# Design review: a minibinder against a Nitratireductor L,D-transpeptidase family protein

The target was an L,D-transpeptidase family protein from Nitratireductor sp.

Target sequence: MRSLLVSVLISFTLSCSAIARDIWVTPPDPVTLVRVIKSQRILELWRGDERIRTYVISLGRNPVGPKSREGDSRTPEGRYFLDFRKSDSVAYKAFHISYPTPAQRAAARAAGESAGGSIMIHGQWDGYGWLGWLMQNYDWTNGCIGLANRDIDEMWDMIGWNTPVEILP

Starting binder sequence: SIKEEIKEKAIPLAMKALRGEITKEELGEEVMELVYSNLPLSEAREFLFETMMKIASFFVKVEKKGVGKTDEEREELLRSMLFQ

Predicted complex (target, then binder):
């Protein structure tokens, strides 16, 4: 039981580390802010002062508190940017979050650790899309932010390069 | 045990879904009903998640990786995954 679950989670971790990038054209009238509220398990899309979408999300398996090191299974907190995306992700589609910041990287190094990286907003693993309804109720990532595939499809068409993302507790 | 009974009942449902006789969504509804009708809430959520993740992994192995040539081989694979 634990061995199978660990194997599946390890596969998901490797998926989040893939770094092949798409050409990214900013759509007309794009989202201006992505806001993640970890305690509520929601991701909001804002256009100016108008919240135009709210999605249910999954977090890392240790969801409380900010990410500080590789392997802590925590989802980062703070302000970042969506600096590239991948349409051919093993987790369907993915936006890369610009974690870690230089300060976070320096803090982890001072503690003798890696800050980690490859933190994404992404869909479901290949072959798991039909389970989006179930997986939305669990924190199953290794620190990434997981969405149902249909939600990331909608998000995909609204988000431009380097859109700010704010990840709150 | 009740968990073993749920796993036994899930096997033919998963095999039906593999053959296209029901949808994977219908499979999920059936297994969810089995779990929540038979287990206390304190156990049901994690057991459902673990069971369904194993079934999804089974579908990946058969459908994307070609594991198992016959229904018997595929069913035996699923049984081994659920009863680990």
């Amino acid at each position: 039981m634990r061995s199978l679950l660990v194997s599946v989670l390890i596969s998901f971790t490797l998926s989040c580390s893939a770094i092949a990038r798409d050409i990214w054209v900013t759509p007309p009238d794009p989202v201006t802010l992505v806001r993640v509220i970890k305690s509520q398990r929601i991701l909001e899309l804002w256009r100016g002062d108008e919240r135009i979408r709210t999605y249910v999300i999954s977090l890392g398996r240790n969801p409380v508190g900010p990410k500080s090191r590789e392997g802590d299974s925590r989802t980062p907190e703070g302000r970042y940017f969506l600096d590239f995306r991948k349409s051919d992700s093993v987790a369907y589609k993915a936006f890369h979050i610009s974690y870690p910041t230089p300060a976070q990287r320096a803090a982890a190094r001072a503690a003798g650790e890696s800050a980690g990286g490859s933190i994404m907003i992404h869909g479901q693993w290949d072959g798991y899309g039909w389970l989006g309804w179930l997986m939305q109720n669990y924190d199953w990532t290794n620190g990434c932010i997981g969405l149902a595939n249909r939600d990331i499809d909608e998000m995909w068409d609204m988000i431009g390069w380097n859109t700010p993302v704010e990840i709150l507790p | 045990s009740i968990k073993e009974e749920i796993k036994e009942k899930a096997i033919p449902l998963a095999m039906k879904a593999l053959r296209g006789e029901i949808t994977k969504e219908e499979l999920g509804e059936e297994v969810m009903e089995l779990v929540y009708s038979n287990l206390p809430l304190s156990e049901a959520r994690e057991f459902l998640f673990e069971t369904m993740m194993k079934i999804a992994s089974f579908f990946v192995k058969v459908e994307k990786k070609g594991v198992g040539k016959t229904d018997e081989e595929r069913e035996e694979l699923l049984r081994s995954m659920l009863f680990q």

All structures were computed, and every effect on binding was judged from those models rather than measured.

## Helix 3 and its contacts from target D126 to Y138

For binding to the target, F49A/M52Q was predicted to be detrimental relative to the starting design. In the binder's helix 3, F49 had rested against target L134 and Y138, and M52 against target W130, L131 and L134. The variant could not be placed reliably on the target. Removing a ring and adding a polar amide probably weakened a hydrophobic patch, although the two effects could not be separated.

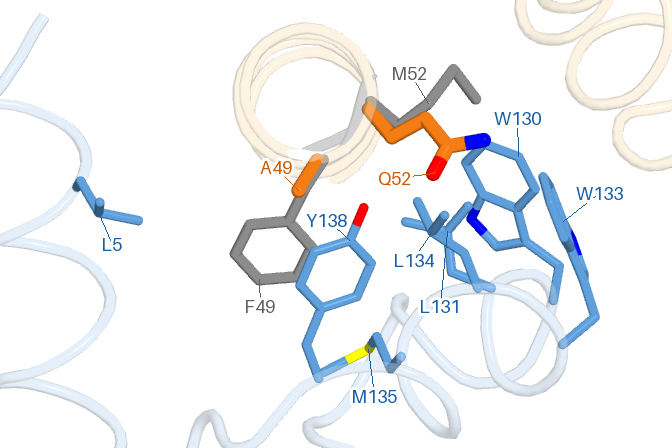
F49A/M52Q laid onto the earlier design's pose near target W130, L131, L134 and Y138, with old side chains gray, new ones orange and target residues blue. Each close-up shows one of several predicted models, with close polar atoms joined by dashes; only those that persist from model to model count as bonds in the text.

R45K/F59L probably improved binding, according to the models, and became the best design so far. Binder K45 kept the arginine's packing and backbone hydrogen bond with target Y138 but lost its hydrogen bond to the backbone of target N137. Binder L59 only grazed target W130, where phenylalanine had made fuller contact. Packing also disappeared between binder M53 and target W125, and between binder A56 and target W130. These losses did not explain the gain. Both substitutions were carried forward.

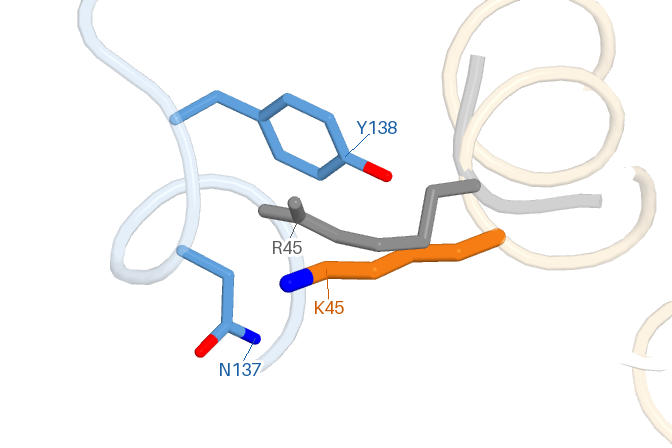
R45K beside target N137 and Y138.

The binder with G28A/K64M was predicted to roughly match the best design so far, and was not kept. In helix 2, binder A28 brushed target W133 as well as W130. In helix 3, M64 still lay against target D126 but could not form the lysine's salt bridge. That charge pair therefore seemed dispensable, unless the alanine made up for its loss.

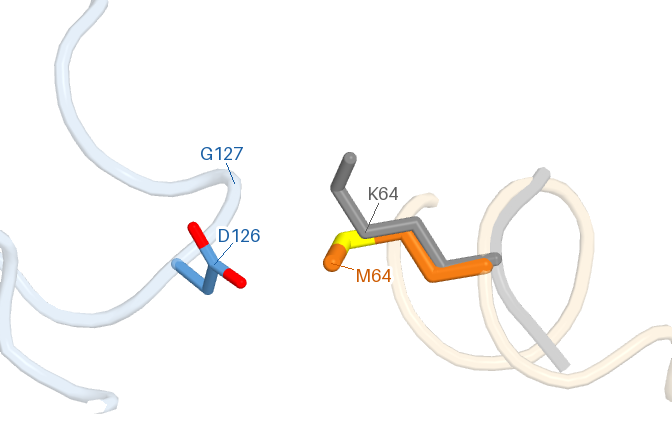
K64M beside target D126 and G127.

With E46V/L48I in place, the modelled binder plausibly bound the target worse. Binder E46 had only skimmed target Y138, while L48 had leaned on target L134. No dependable complex emerged. Both new residues branch at the beta carbon, which helices tend to disfavor, so they may have unsettled helix 3 or its fit against the target.

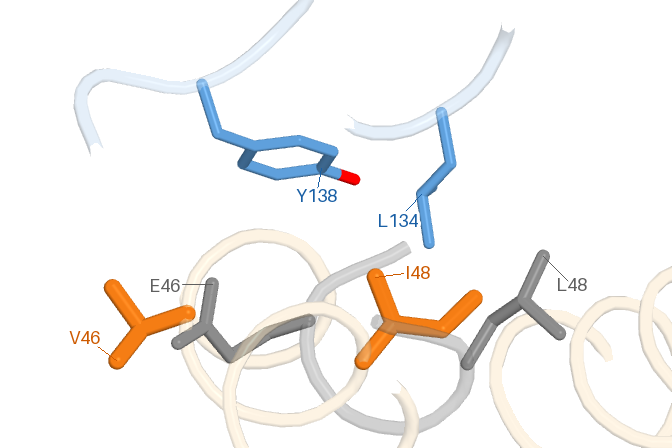
E46V/L48I beside target L134 and Y138.

Within the binder, S57F/V60Y decreased predicted affinity for the target. Binder S57 had made slight contact with target Y128, and V60 had sat against target G127 and Y128. The variant's position was uncertain, but two added aromatic rings may have been too bulky for so close an approach to this loop.

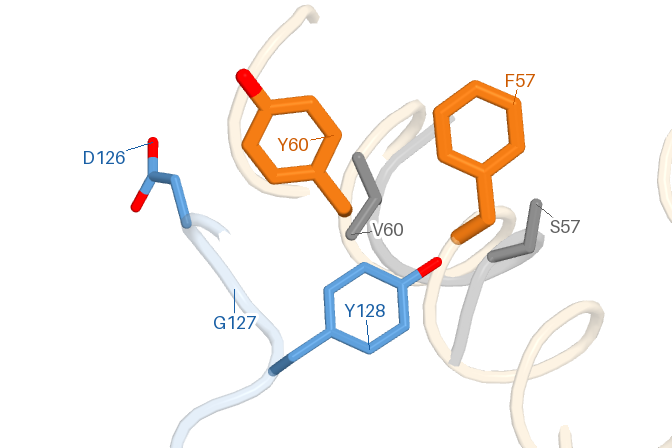
S57F/V60Y beside target D126, G127 and Y128.

The K24M/V60L variant seemed, in the prediction, to bind far less strongly than the best design so far. It replaced binder K24, which lay along target W130 from helix 2, and again enlarged binder V60 opposite target G127 and Y128. No trustworthy arrangement was found. Crowding at position 60 would fit both this result and the previous one, though neither variant isolated it.

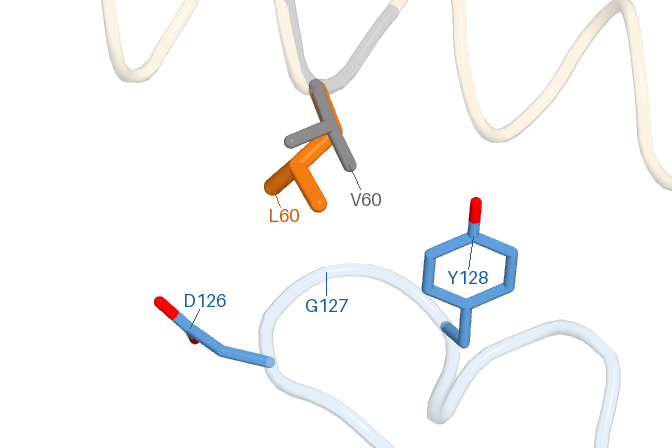
V60L laid onto the earlier design's pose near target D126, G127 and Y128.

## The helix 3 face opposite target Y128, L134, M135 and Y138

K45V/F49M was computed to be strongly detrimental to binding. In the best design so far, binder K45 had packed and hydrogen-bonded with target Y138, and binder F49 had nestled among target L134, M135 and Y138. The variant had no reliable binding geometry. Methionine is hydrophobic but lacks a flat ring, and valine lacks lysine's reach, so either could have loosened the hold on target Y138.

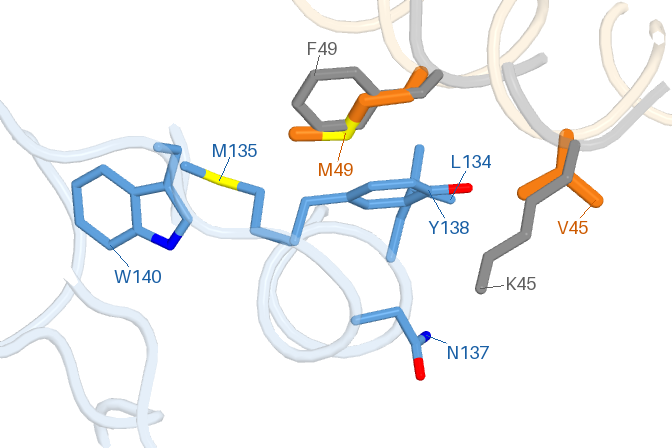
K45V/F49M beside target L134, M135, N137, Y138 and W140.

F49L/A56L probably impaired binding severely, judging by the models, which gave no convincing complex. It shrank binder F49 opposite target L134, M135 and Y138 while enlarging binder A56 opposite target Y128. Both positions stayed hydrophobic, which suggested that shape mattered at one or both.

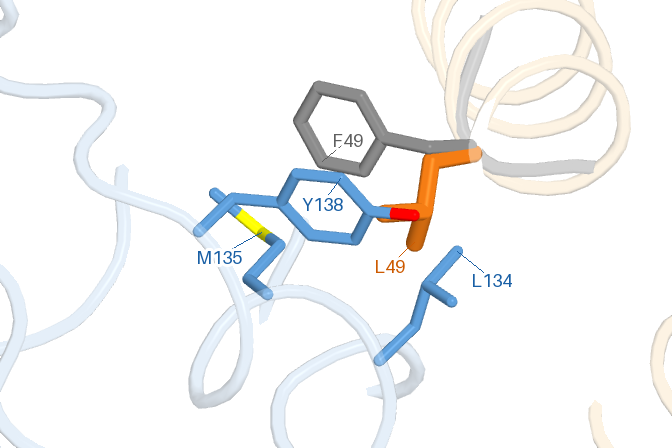
F49L laid onto the earlier design's pose near target L134, M135 and Y138.

The binder with E46R/A56M was predicted to fall far short of the best design so far. It reversed the charge at binder position 46, on the fringe of target Y138, and put a long side chain where binder A56 had met target Y128. The new contacts could not be established. A lack of room at position 56 would fit both leucine and methionine there, but the charge reversal could also have contributed.

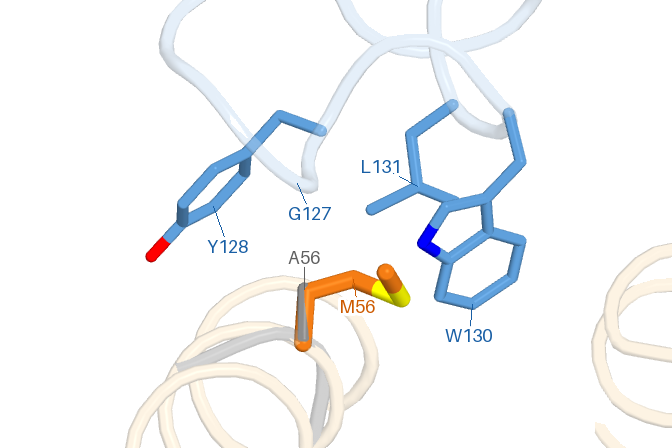
A56M laid onto the earlier design's pose near target G127, Y128, W130 and L131.

With E46H/S57D in place, the binder was expected to bind the target worse. Binder H46 stayed as marginal to target Y138 as glutamate had been, while D57 turned serine's slight contact with target Y128 into a hydrogen bond. The contacts alone did not explain the decline. One possibility was that the bond failed to repay the cost of drawing a carboxylate partly out of water.

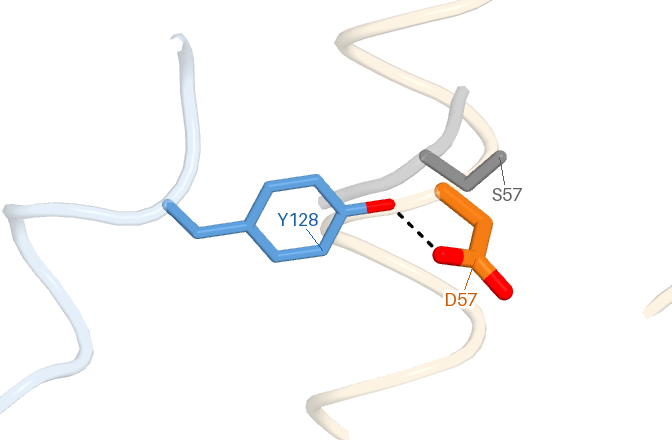
S57D beside target Y128.

E25V/F49I sharply decreased the binder's predicted affinity, and left its placement unresolved. Binder E25 in helix 2 had hardly reached target W130, whereas F49 had been seated against target L134, M135 and Y138. That made F49I the likelier cause, though unproven, since a compact, branched isoleucine cannot offer a ring's broad face.

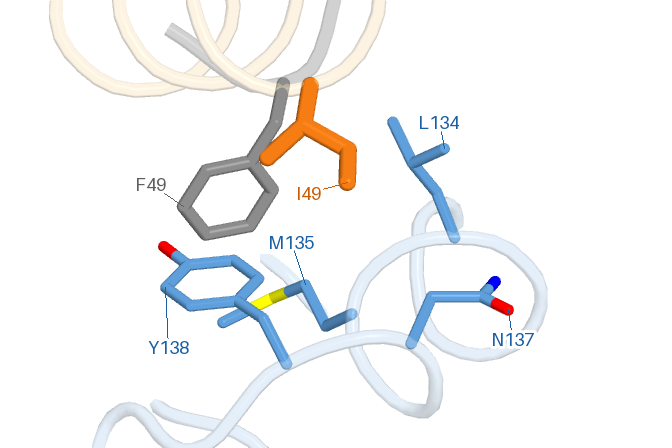
F49I beside target L134, M135, N137 and Y138.

The F49N variant appeared in the models to bind far less strongly than the best design so far. This single substitution isolated binder position 49, and was enough to leave no credible bound structure. A small polar amide presumably could not replace the phenyl ring against the largely nonpolar surface of target L134, M135 and Y138.

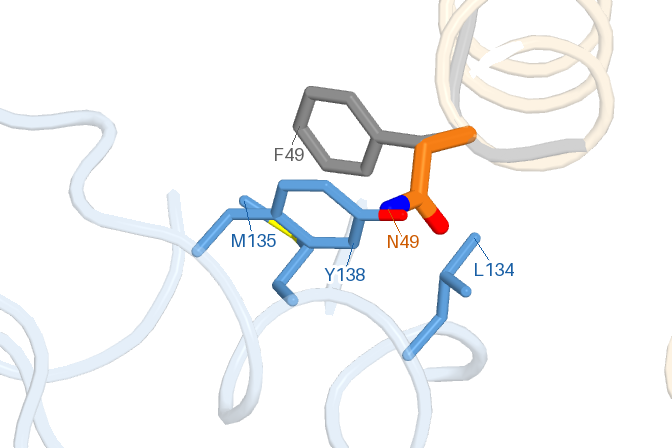
F49N laid onto the earlier design's pose near target L134, M135 and Y138.

For binding, E25W/F49N was predicted to be highly detrimental. The complex was again uncertain. A large aromatic residue at binder position 25, formerly at the edge of target W130, evidently did not compensate for losing the ring that faced target L134, M135 and Y138.

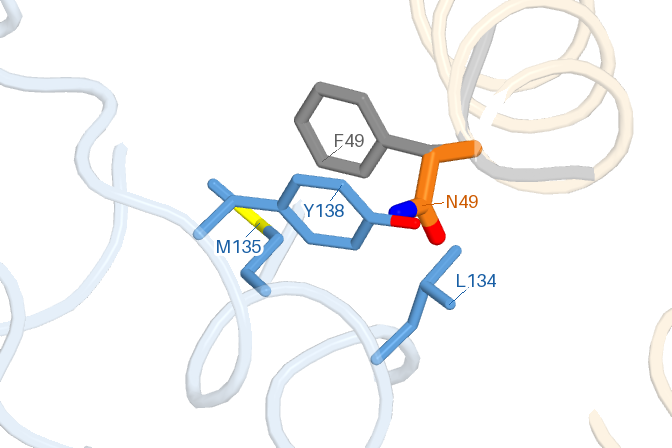
F49N, from the E25W/F49N variant, laid onto the earlier design's pose near target L134, M135 and Y138.

E46R/F49M probably impaired binding in the models, though less severely than the earlier pairs containing either substitution. It changed both binder E46, which had grazed target Y138, and F49, which had lain against it, and no reliable new contacts could be read. The result was consistent with methionine being an incomplete substitute for the ring at position 49.

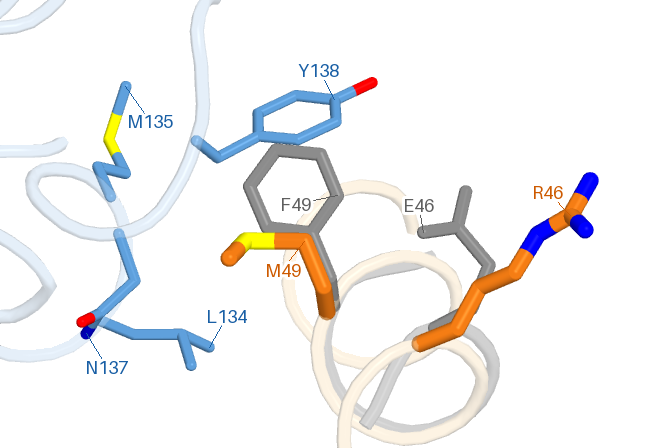
E46R/F49M beside target L134, M135, N137 and Y138.

## Helix 2 and the target's aromatic side chains

The binder with M32K was predicted to outbind the best design so far, and took its place, carrying M32K forward with R45K/F59L. Binder K32 rested against target W133, as methionine had. Lysine can lay its hydrocarbon stem along an indole while keeping its charge in water or near the ring face. That may have suited this site, although the contacts showed no clear difference.

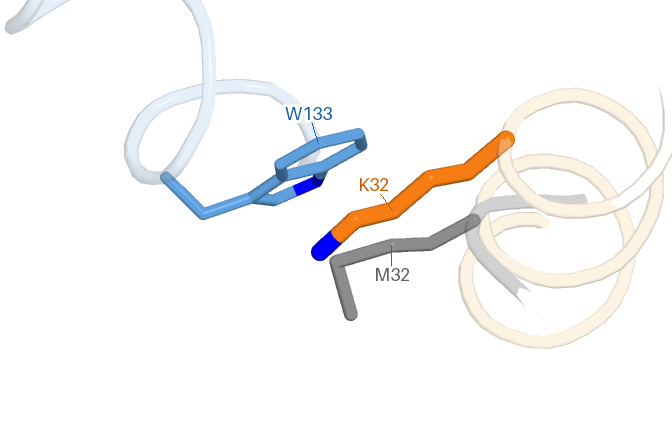
M32K beside target W133.

With G28L in place, the modelled binder plausibly bound worse, and the variant was set aside. Binder G28 had been in slight contact with target W130 and W133. Leucine also reached target L131 and L134 but settled firmly against none of them. Binder L59 gained packing with target W130, while binder F49 lost it with target M135, so the added bulk may have shifted helix 3 unfavorably.

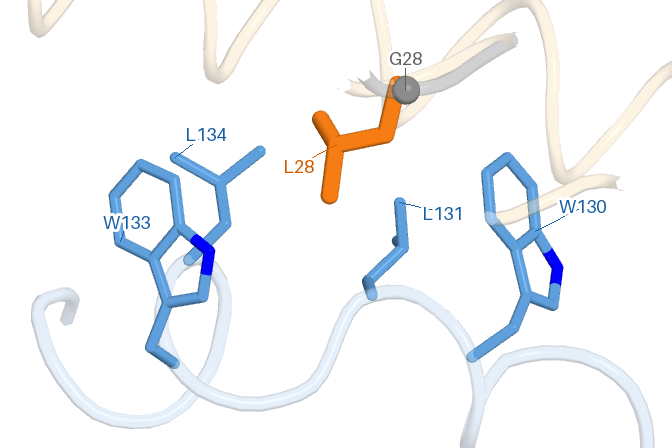
G28L beside target W130, L131, W133 and L134.

G28L/E46F greatly increased predicted affinity over the best design so far, and both substitutions were kept. Binder L28 now sat firmly against target W130. In helix 3, F46 lay against target Y138 and made a backbone hydrogen bond to it, where glutamate had scarcely made contact. Binder A56 gained packing with target L131, and binder L59 with target W130. In exchange, binder K45 lost its backbone hydrogen bond to target Y138, and binder K32 and L48 lost their packing with target W133.

Because G28L alone had been unfavorable, E46F made the difference in that background, perhaps by seating the binder so that the leucine fitted. E46F was never tried alone, so whether it needed L28 remained unknown.

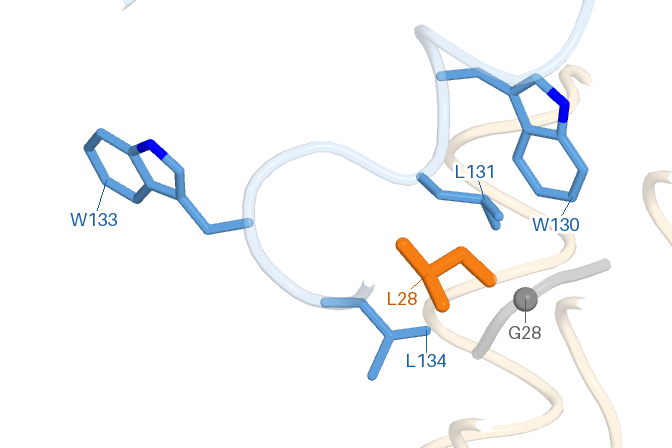
G28L, from the G28L/E46F variant, beside target W130, L131, W133 and L134.

## The whole interface

The best design overall carried G28L/M32K/R45K/E46F/F59L. It was predicted to bind far better than the starting design, and its interface was modelled with confidence.

Final binder sequence: SIKEEIKEKAIPLAMKALRGEITKEELLEEVKELVYSNLPLSEAKFFLFETMMKIASFLVKVEKKGVGKTDEEREELLRSMLFQ

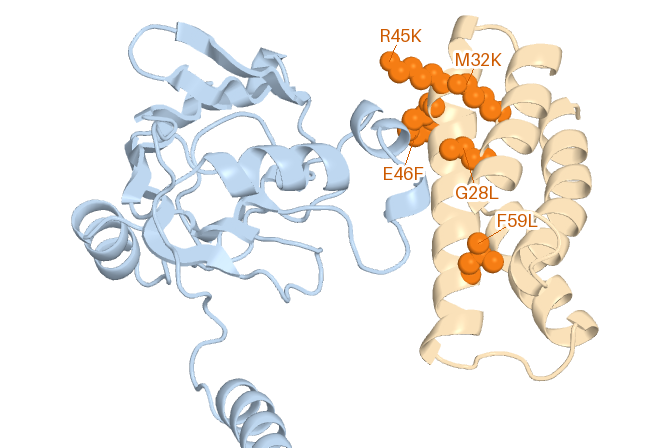
The final complex, with the target pale blue, the binder pale orange and side chains that differ from the start as orange spheres.

The predictions favored a mostly hydrophobic helix 3 laid across the target's surface from Y128 to Y138. Binder F49, against target M135 and Y138, had the clearest support, since every variant that replaced it fared worse, including those with aliphatic replacements. A second phenylalanine at binder position 46 was favored alongside L28, with K45 lying against target N137 and Y138. Binder L48, M52 and M53 supplied nonpolar cover for target Y128, W130, L131, L134 and M135, though none was tested alone.

Target W130 was surrounded by aliphatic side chains, including binder K24, L27, L28 and L59. Lysine was preferred to methionine at binder position 32, although its packing with target W133 did not persist. The salt bridge from binder K64 to target D126 remained but appeared optional.

The models favored keeping binder A56 and V60 small near target Y128, with the caveat that this evidence came from paired substitutions. They argued against removing the ring at position 49, against adding leucine at 28 without F46, and against counting on an extra hydrogen bond, such as that of binder D57, to improve a design.